The starting design was a 67-residue helical minibinder aimed at a hemerythrin-like domain-containing protein from Myxococcia. All structures and binding outcomes here were predicted computationally, not measured.

Target: MKRDPNLQDLSRDHHHALVLARRAEKTAETGSDEEITSMWESIARTFDSDLGPHFEVEEQQLLPPLEAAGEHELVGRTRSDHERLRALRAQAGDERGRLGRFGELLREHVRFEESELFPTAEKVLDPSELVAVAKASAATPTAVQRADGRAKKGSAE

Starting binder: QRPYTERDFDRFMRRIRRVRRRRGHRAAYDFYLDAAFYDDFNYLFPERVFLALLDDEGMGAFLERIL

The predicted pose of the binder on its target:
């Protein structure tokens, strides 16, 4: 069975997130203090442009109908992970430790969504509810980039 | 929930590497993405496969450039 087309844009976002998570983990492990600070600046920009809007689509369009369908534990975990990632980004101090935890949590969160949240959504949500997720995904700046630029990024102008 | 095996992982990694050798990095990524949306792959969860691609010197550099 194929990933529902209405969720595929969110799954593509997850590949950008996994690159970010891997960079965060490696920089936390072996980076200089300067590299760690630079990585946090990159995370801040990516959060504002990509992760934040991605979380908002999920929180506004995917989670409410899942809650209405009785999926309280999945919804609770998703909201908790989003809050923890926001907190790690926003807190001060322990830049190296926080960077490692951010990378690990982001990677584990993507795994949870792809292996548990999305398959459940595909089983229990009405087609119209899934279409609403796709419509919201298509309206984000990242979605426009996904549609127009996937080959463009790989071309390396 | 179907058990994931090392044989399943190794088989899929060999298929991706074959596509890369024959058609290059972009074709390998497109092949990975197309496969990543199937249920069998969801039980394996493509995270492990994708992270292995990121760790490959040539493929990883390509992916970091486009993503």
């Amino acid at each position: 069975m194929k990933r529902d087309p209405n969720l595929q844009d969110l799954s593509r976002d997850h590949h950008h997130a996994l690159v970010l998570a891997r960079r965060a983990e490696k920089t936390a492990e072996t980076g200089s203090d300067e590299e760690i600070t630079s990585m946090w600046e990159s995370i801040a920009r990516t959060f504002d442009s990509d992760l934040g809007p991605h979380f908002e689509v999920e929180e506004q369009q995917l989670l409410p109908p899942l809650e209405a369908a009785g999926e309280h534990e999945l919804v609770g975990r998703t909201r908790s992970d989003h809050e923890r990632l926001r907190a790690l980004r926003a807190q001060a101090g322990d830049e190296r430790g926080r960077l490692g935890r951010f990378g690990e949590l982001l990677r584990e969160h993507v795994r949870f969504e792809e292996s548990e949240l999305f398959p459940t959504a595909e089983k229990v949500l009405d087609p119209s509810e899934l279409v609403a997720v796709a419509k919201a995904s298509a309206a984000t700046p990242t979605a426009v980039q996904r549609a127009d630029g996937r080959a463009k990024k790989g071309s390396a102008e | 929930q179907r058990p994931y095996t090392e044989r399943d992982f190794d088989r899929f990694m060999r298929r991706i590497r074959r596509v890369r050798r024959r058609r290059g990095h972009r074709a390998a990524y497109d092949f990975y993405l197309d496969a990543a949306f199937y249920d069998d792959f969801n039980y394996l969860f493509p995270e492990r496969v994708f992270l292995a691609l990121l760790d490959d010197e040539g493929m990883g550099a390509f992916l970091e450039r486009i993503l």

The binder sat mainly on its second and third helices. Its Y32, L33, F50, L54 and L67 covered a patch around target H15, L18 and V19, while F37 lay against target R3, Q8, S11 and R12. Binder E47 and D55 formed salt bridges with target R107 and R22, respectively.

## Mutant 1: F37->W/F50->T

Besides its packing, binder F37 made a backbone hydrogen bond with target R3, and F50 covered target H15, L18 and V19. The mutant was expected to be a weaker binder and was dropped. It had no reliable pose. Tryptophan may have crowded one site, or threonine underfilled the other.

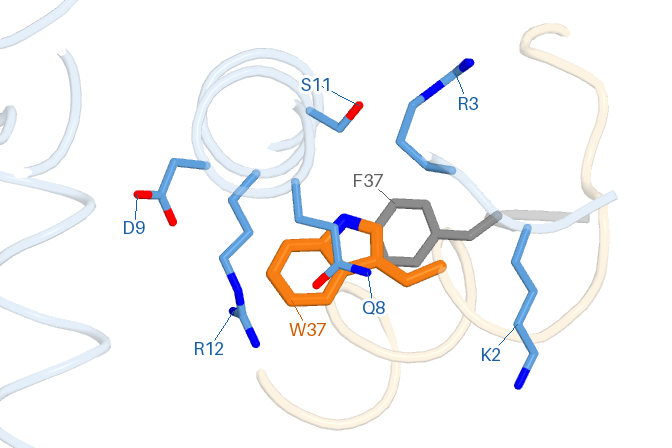
F37->W near target R3, Q8, S11 and R12, with the old side chain gray, the new one orange and target residues blue. Dashes in these pictures mark polar contacts in a single prediction; some don't hold up in repeat predictions, and the text doesn't count them.

## Mutant 2: R20->A

R20, in the binder's first helix, had no consistent target contact. This mutant was expected to be a stronger binder and became the best design so far. Alanine made no contact either, but removing a charge from an arginine-rich helix may have steadied the fold.

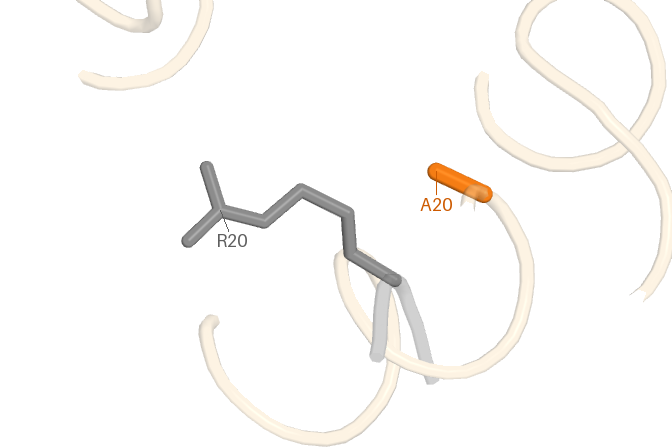
R20->A, with no target residue close enough to draw.

## Mutant 3: F50->L/L67->I

Binder F50 rested on target H15, L18 and V19, and L67 on H15, H16 and V19, with a backbone hydrogen bond to H16. A weaker binder was expected, so neither substitution was kept. The pose shifted: L50 retained the same partners, but I67 lost H15 and the hydrogen bond while reaching L20 and R23. Either new shape may have fitted less well.

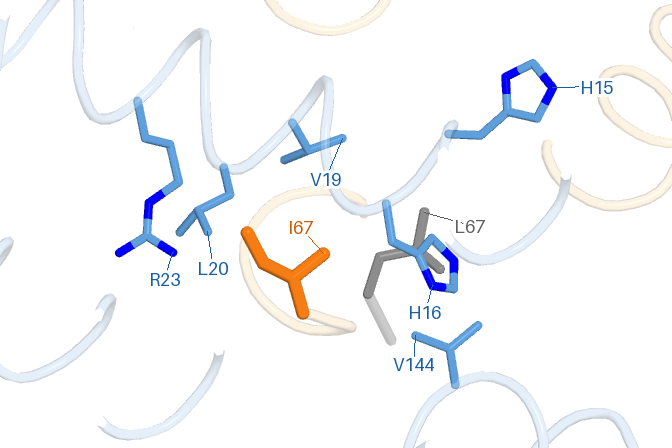
L67->I beside target H15, H16, V19, L20 and R23.

## Mutant 4: P46->Y

P46, in the binder's third helix, made no lasting contact. The mutant was expected to be a stronger binder, and Y46 was carried forward. Tyrosine found no steady partner, though the backbone bond to target M1 passed from binder D39 to D40. Replacing proline may have regularized the helix.

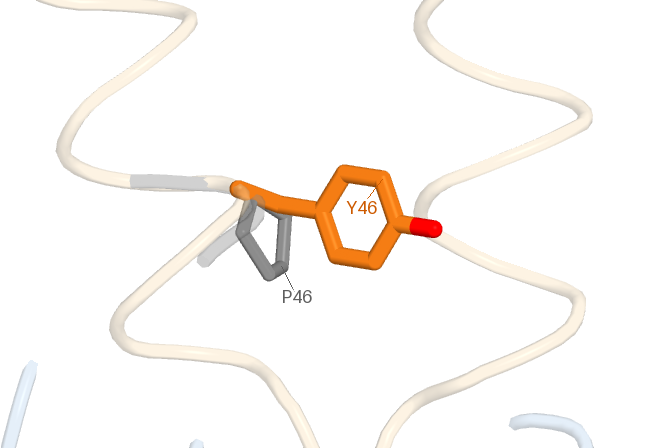
P46->Y, with no target residue within drawing range.

## Mutant 5: F37->L/E47->Y

Binder F37 lay against target Q8 and S11 and bonded to R3's backbone, while E47 now paired with target R111. This combination was expected to be a much weaker binder and was discarded. In a shifted pose, L37 only grazed the target. Y47 contacted L18 and R111 and hydrogen-bonded to R107's backbone, which apparently could not replace the lost ring and salt bridge.

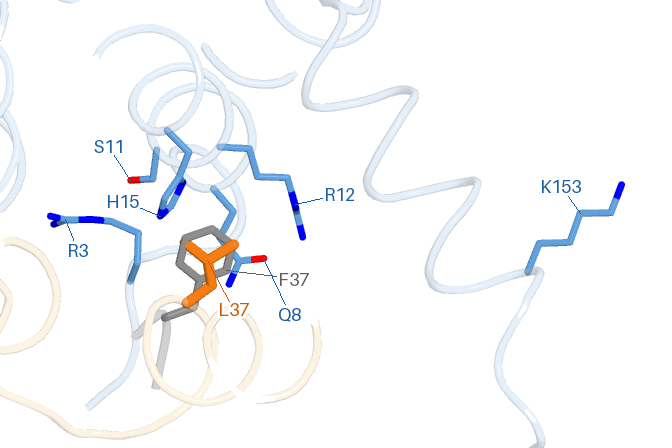
F37->L near target R3, Q8, S11, R12 and H15.

## Mutant 6: F31->A/D34->A

Neither of these second-helix binder residues touched the target consistently. The prediction was for a stronger binder, and both substitutions joined the best design so far. The alanines added no contacts. Their helix-forming tendency may have helped, though the two effects cannot be separated.

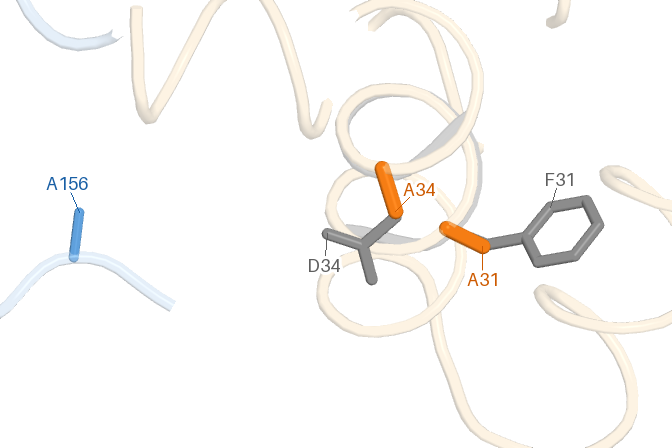
F31->A/D34->A, with target A156 nearby.

## Mutant 7: R26->G/D55->N

Binder R26 had no steady partner by this stage, whereas D55 formed salt bridges with target R22 and K26. The mutant was expected to be a far weaker binder and was set aside. No dependable pose emerged. Asparagine removed the charge pairing and glycine could have loosened the second helix, so either may have contributed.

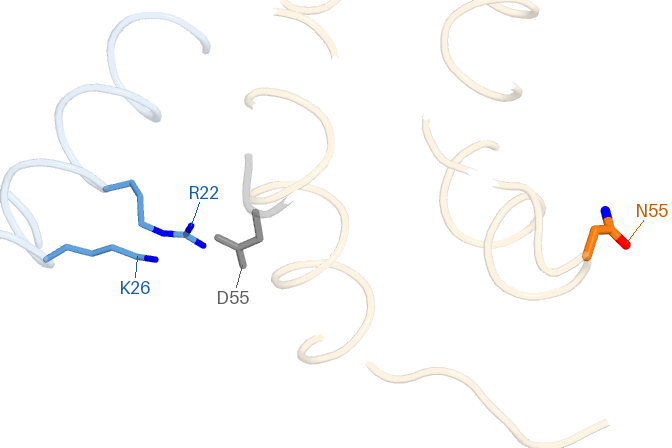
D55->N laid onto the earlier design's pose, beside target R22 and K26.

## Mutant 8: Y43->K

Binder Y43 leaned on target R111 and E114. With lysine there, a much weaker binder was expected, and tyrosine stayed. K43 merely brushed target M1 and S115, and binder D40 lost its contacts with M1 and R3. A flexible, positive chain was probably a poor substitute for a broad ring beside an arginine.

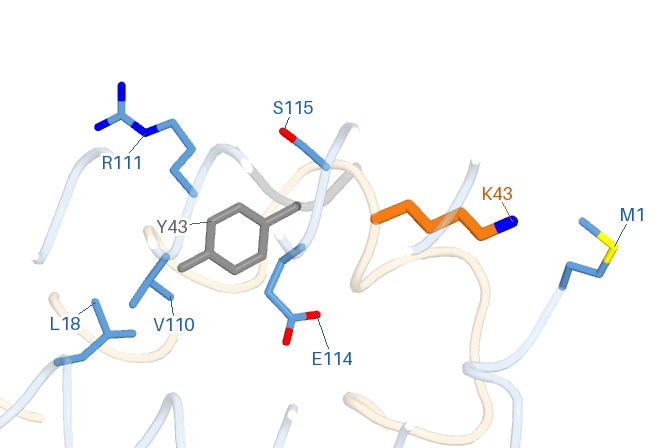
Y43->K near target M1, R111, E114 and S115.

## Mutant 9: Y29->L/D55->H

Binder Y29 skimmed target H15, and D55 paired with R22 and K26. Expected binding was essentially unchanged, so the best design so far stood. L29 made no steady contact and H55 hardly reached R22, but the pose shifted and binder A36 and F37 gained backbone bonds to target M1 and K2. These may have offset the lost salt bridges.

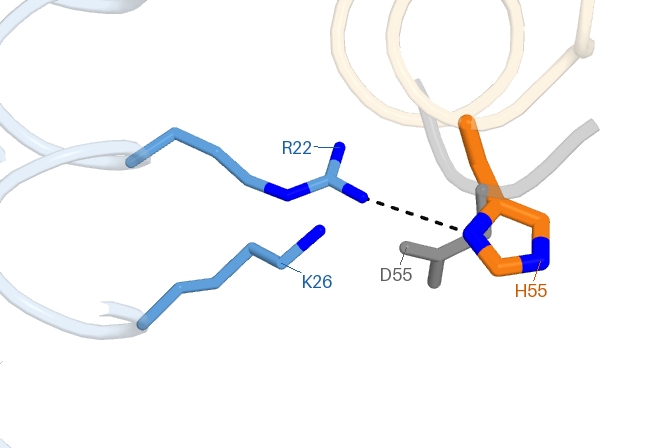
D55->H beside target R22 and K26.

## Mutant 10: H25->F/G58->E

Binder H25 and G58, in the second and fourth helices, both lacked regular target contacts. This pair was expected to make a stronger binder and was kept. Neither new residue engaged the target, but binder A36 and F37 gained backbone bonds to target M1 and K2, and Y38 hydrogen-bonded to Q8. The effect was probably indirect, perhaps through a firmer helix or a charge better suited to this basic surface.

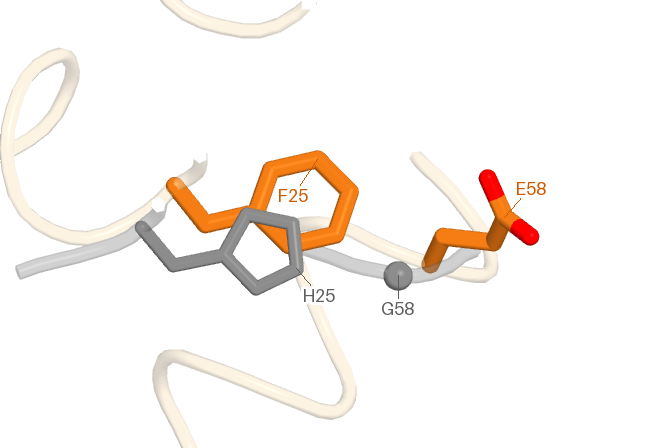
H25->F/G58->E, with no target residue near enough to show.

## Mutant 11: D55->Y

Binder D55 now held a salt bridge with target R22 alone. The tyrosine mutant was expected to be a weaker binder and was not retained. Y55 rested against R22 without pairing with its charge. The salt bridge therefore seemed useful, although mutant 9 suggested its loss could be compensated.

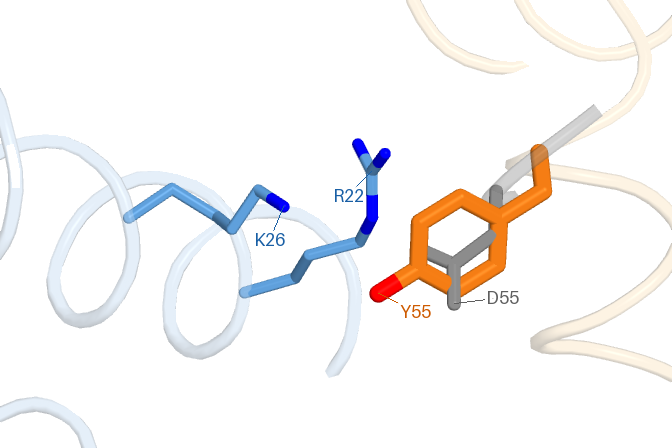
D55->Y next to target R22 and K26.

## Mutant 12: A36->M/Y38->E

Binder A36 bonded to target M1's backbone, and Y38 hydrogen-bonded to Q8. The mutant was expected to be neither a stronger nor a weaker binder, and was left behind. The pose moved, with M36 reaching target H15 and E38 forming a salt bridge with K2. Binder F37 and D39 lost backbone bonds to the target's first two residues, so gains and losses plausibly cancelled.

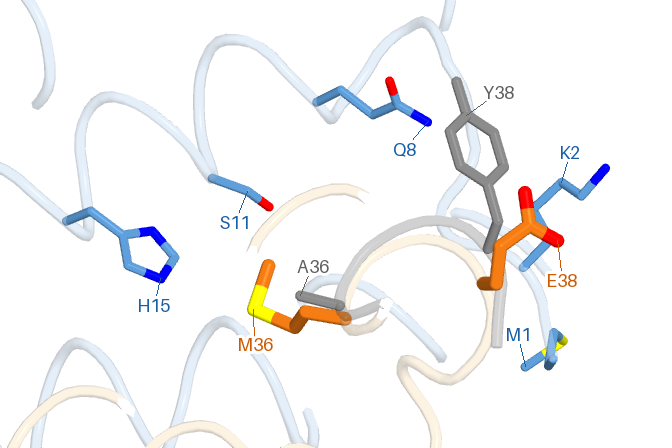
A36->M/Y38->E near target M1, K2, Q8 and H15.

## Mutant 13: L33->W/F50->R

Binder L33 touched target H15 only lightly, while F50 covered H15, L18 and V19. A far weaker binder was expected, and both substitutions were rejected. The model found no convincing pose. Arginine put a charge against a largely nonpolar patch, a likely problem, though the bulky tryptophan could also have interfered.

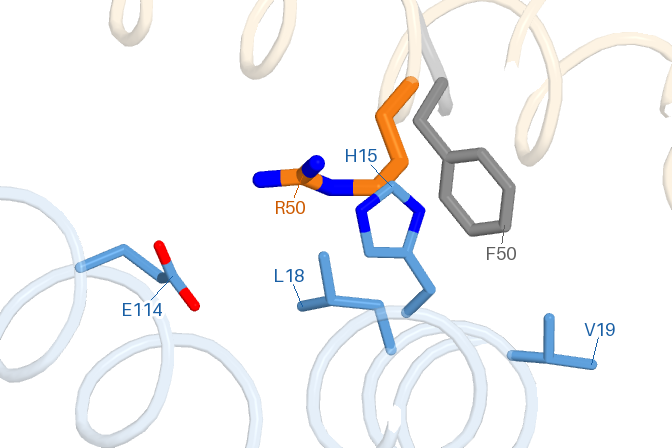
F50->R facing target H15, L18, V19 and E114.

## Mutant 14: D39->N/Y43->D

Binder D39 made backbone bonds with target M1 and K2, and Y43 contacted M1, R111 and E114. This mutant was expected to be a much weaker binder and went no further. The pose shifted, and N39 kept only the M1 bond. D43 gained a salt bridge with target R3 but sat near the like-charged E114. As with lysine, losing the ring probably mattered, though N39 may have contributed.

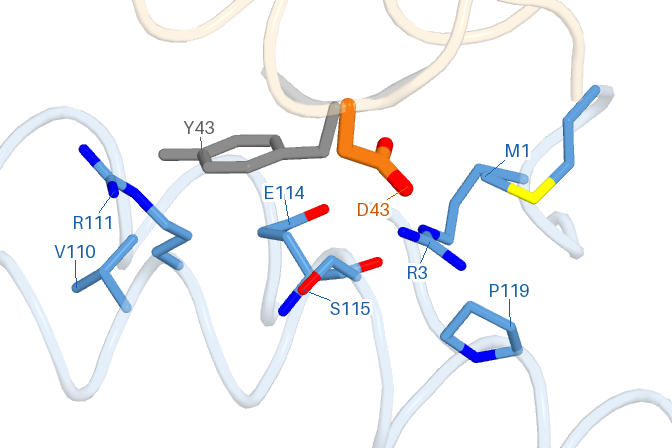
Y43->D near target M1, R3, R111, E114 and S115.

## Mutant 15: Q1->L/R65->D

Binder Q1 touched target M1, and R65 had no steady partner. The mutant was expected to be about as strong a binder as the best design so far, which remained in place. L1 reached both M1 and K2, while D65 stayed unengaged. Extra contact between flexible chain ends may have been worth little.

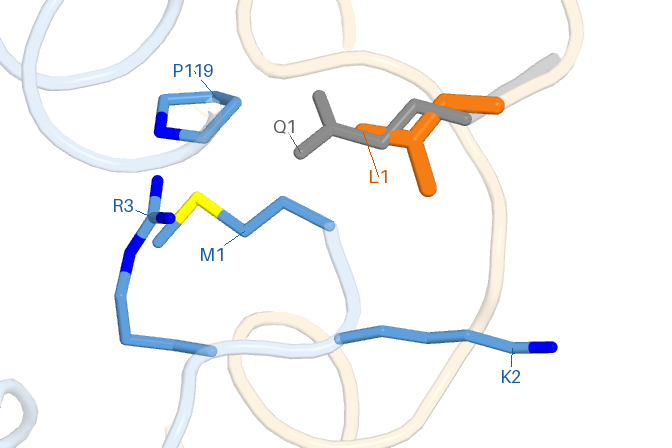
Q1->L beside target M1, K2, R3 and P119.

## Mutant 16: F37->I

Binder F37 bonded to the backbone of target K2 and R3 and lay against Q8, S11 and R12. Isoleucine was expected to give a far weaker binder and was not adopted. I37 lost the K2 bond and the S11 contact. Hydrophobicity alone seemed insufficient, and the poor predictions for the leucine and tryptophan double mutants were consistent with a need for phenylalanine's size and shape.

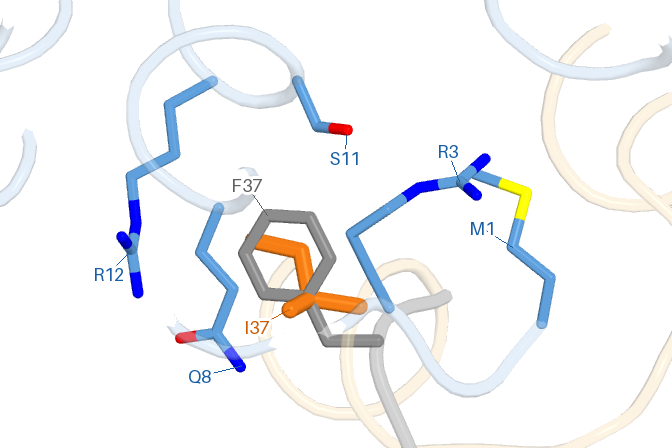
F37->I near target R3, Q8, S11 and R12.

## The final design

The overall best was mutant 10, carrying R20->A/H25->F/F31->A/D34->A/P46->Y/G58->E. It was expected to be a far stronger binder than the start, with a confidently modelled interface.

Final binder: QRPYTERDFDRFMRRIRRVARRRGFRAAYDAYLAAAFYDDFNYLFYERVFLALLDDEEMGAFLERIL

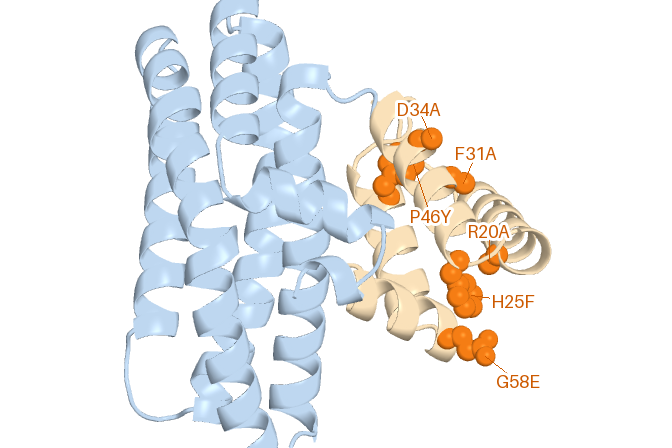
The final complex, with the target pale blue, the binder pale orange and side chains differing from the start as orange spheres.

The predictions favored keeping the central contacts and improving the scaffold around them, since every retained substitution replaced a residue with no steady target contact. The clearest preferences were phenylalanine at binder 37, against target Q8, S11 and R12, and tyrosine at 43, against M1, R111 and E114. Phenylalanine also appeared to suit position 50, covering target H15, L18 and V19 with help from binder Y32, L54 and L67, though it was never changed alone.

Around these, the predictions favored acidic side chains at binder 55 and, less certainly, 47, facing target R22 and R111. The final model also had backbone bonds from binder A36, F37, D39 and F41 to the target's N-terminus. The changes to avoid were aliphatic replacements at 37, charges at 43 or 50, and giving up a salt bridge without gaining something elsewhere.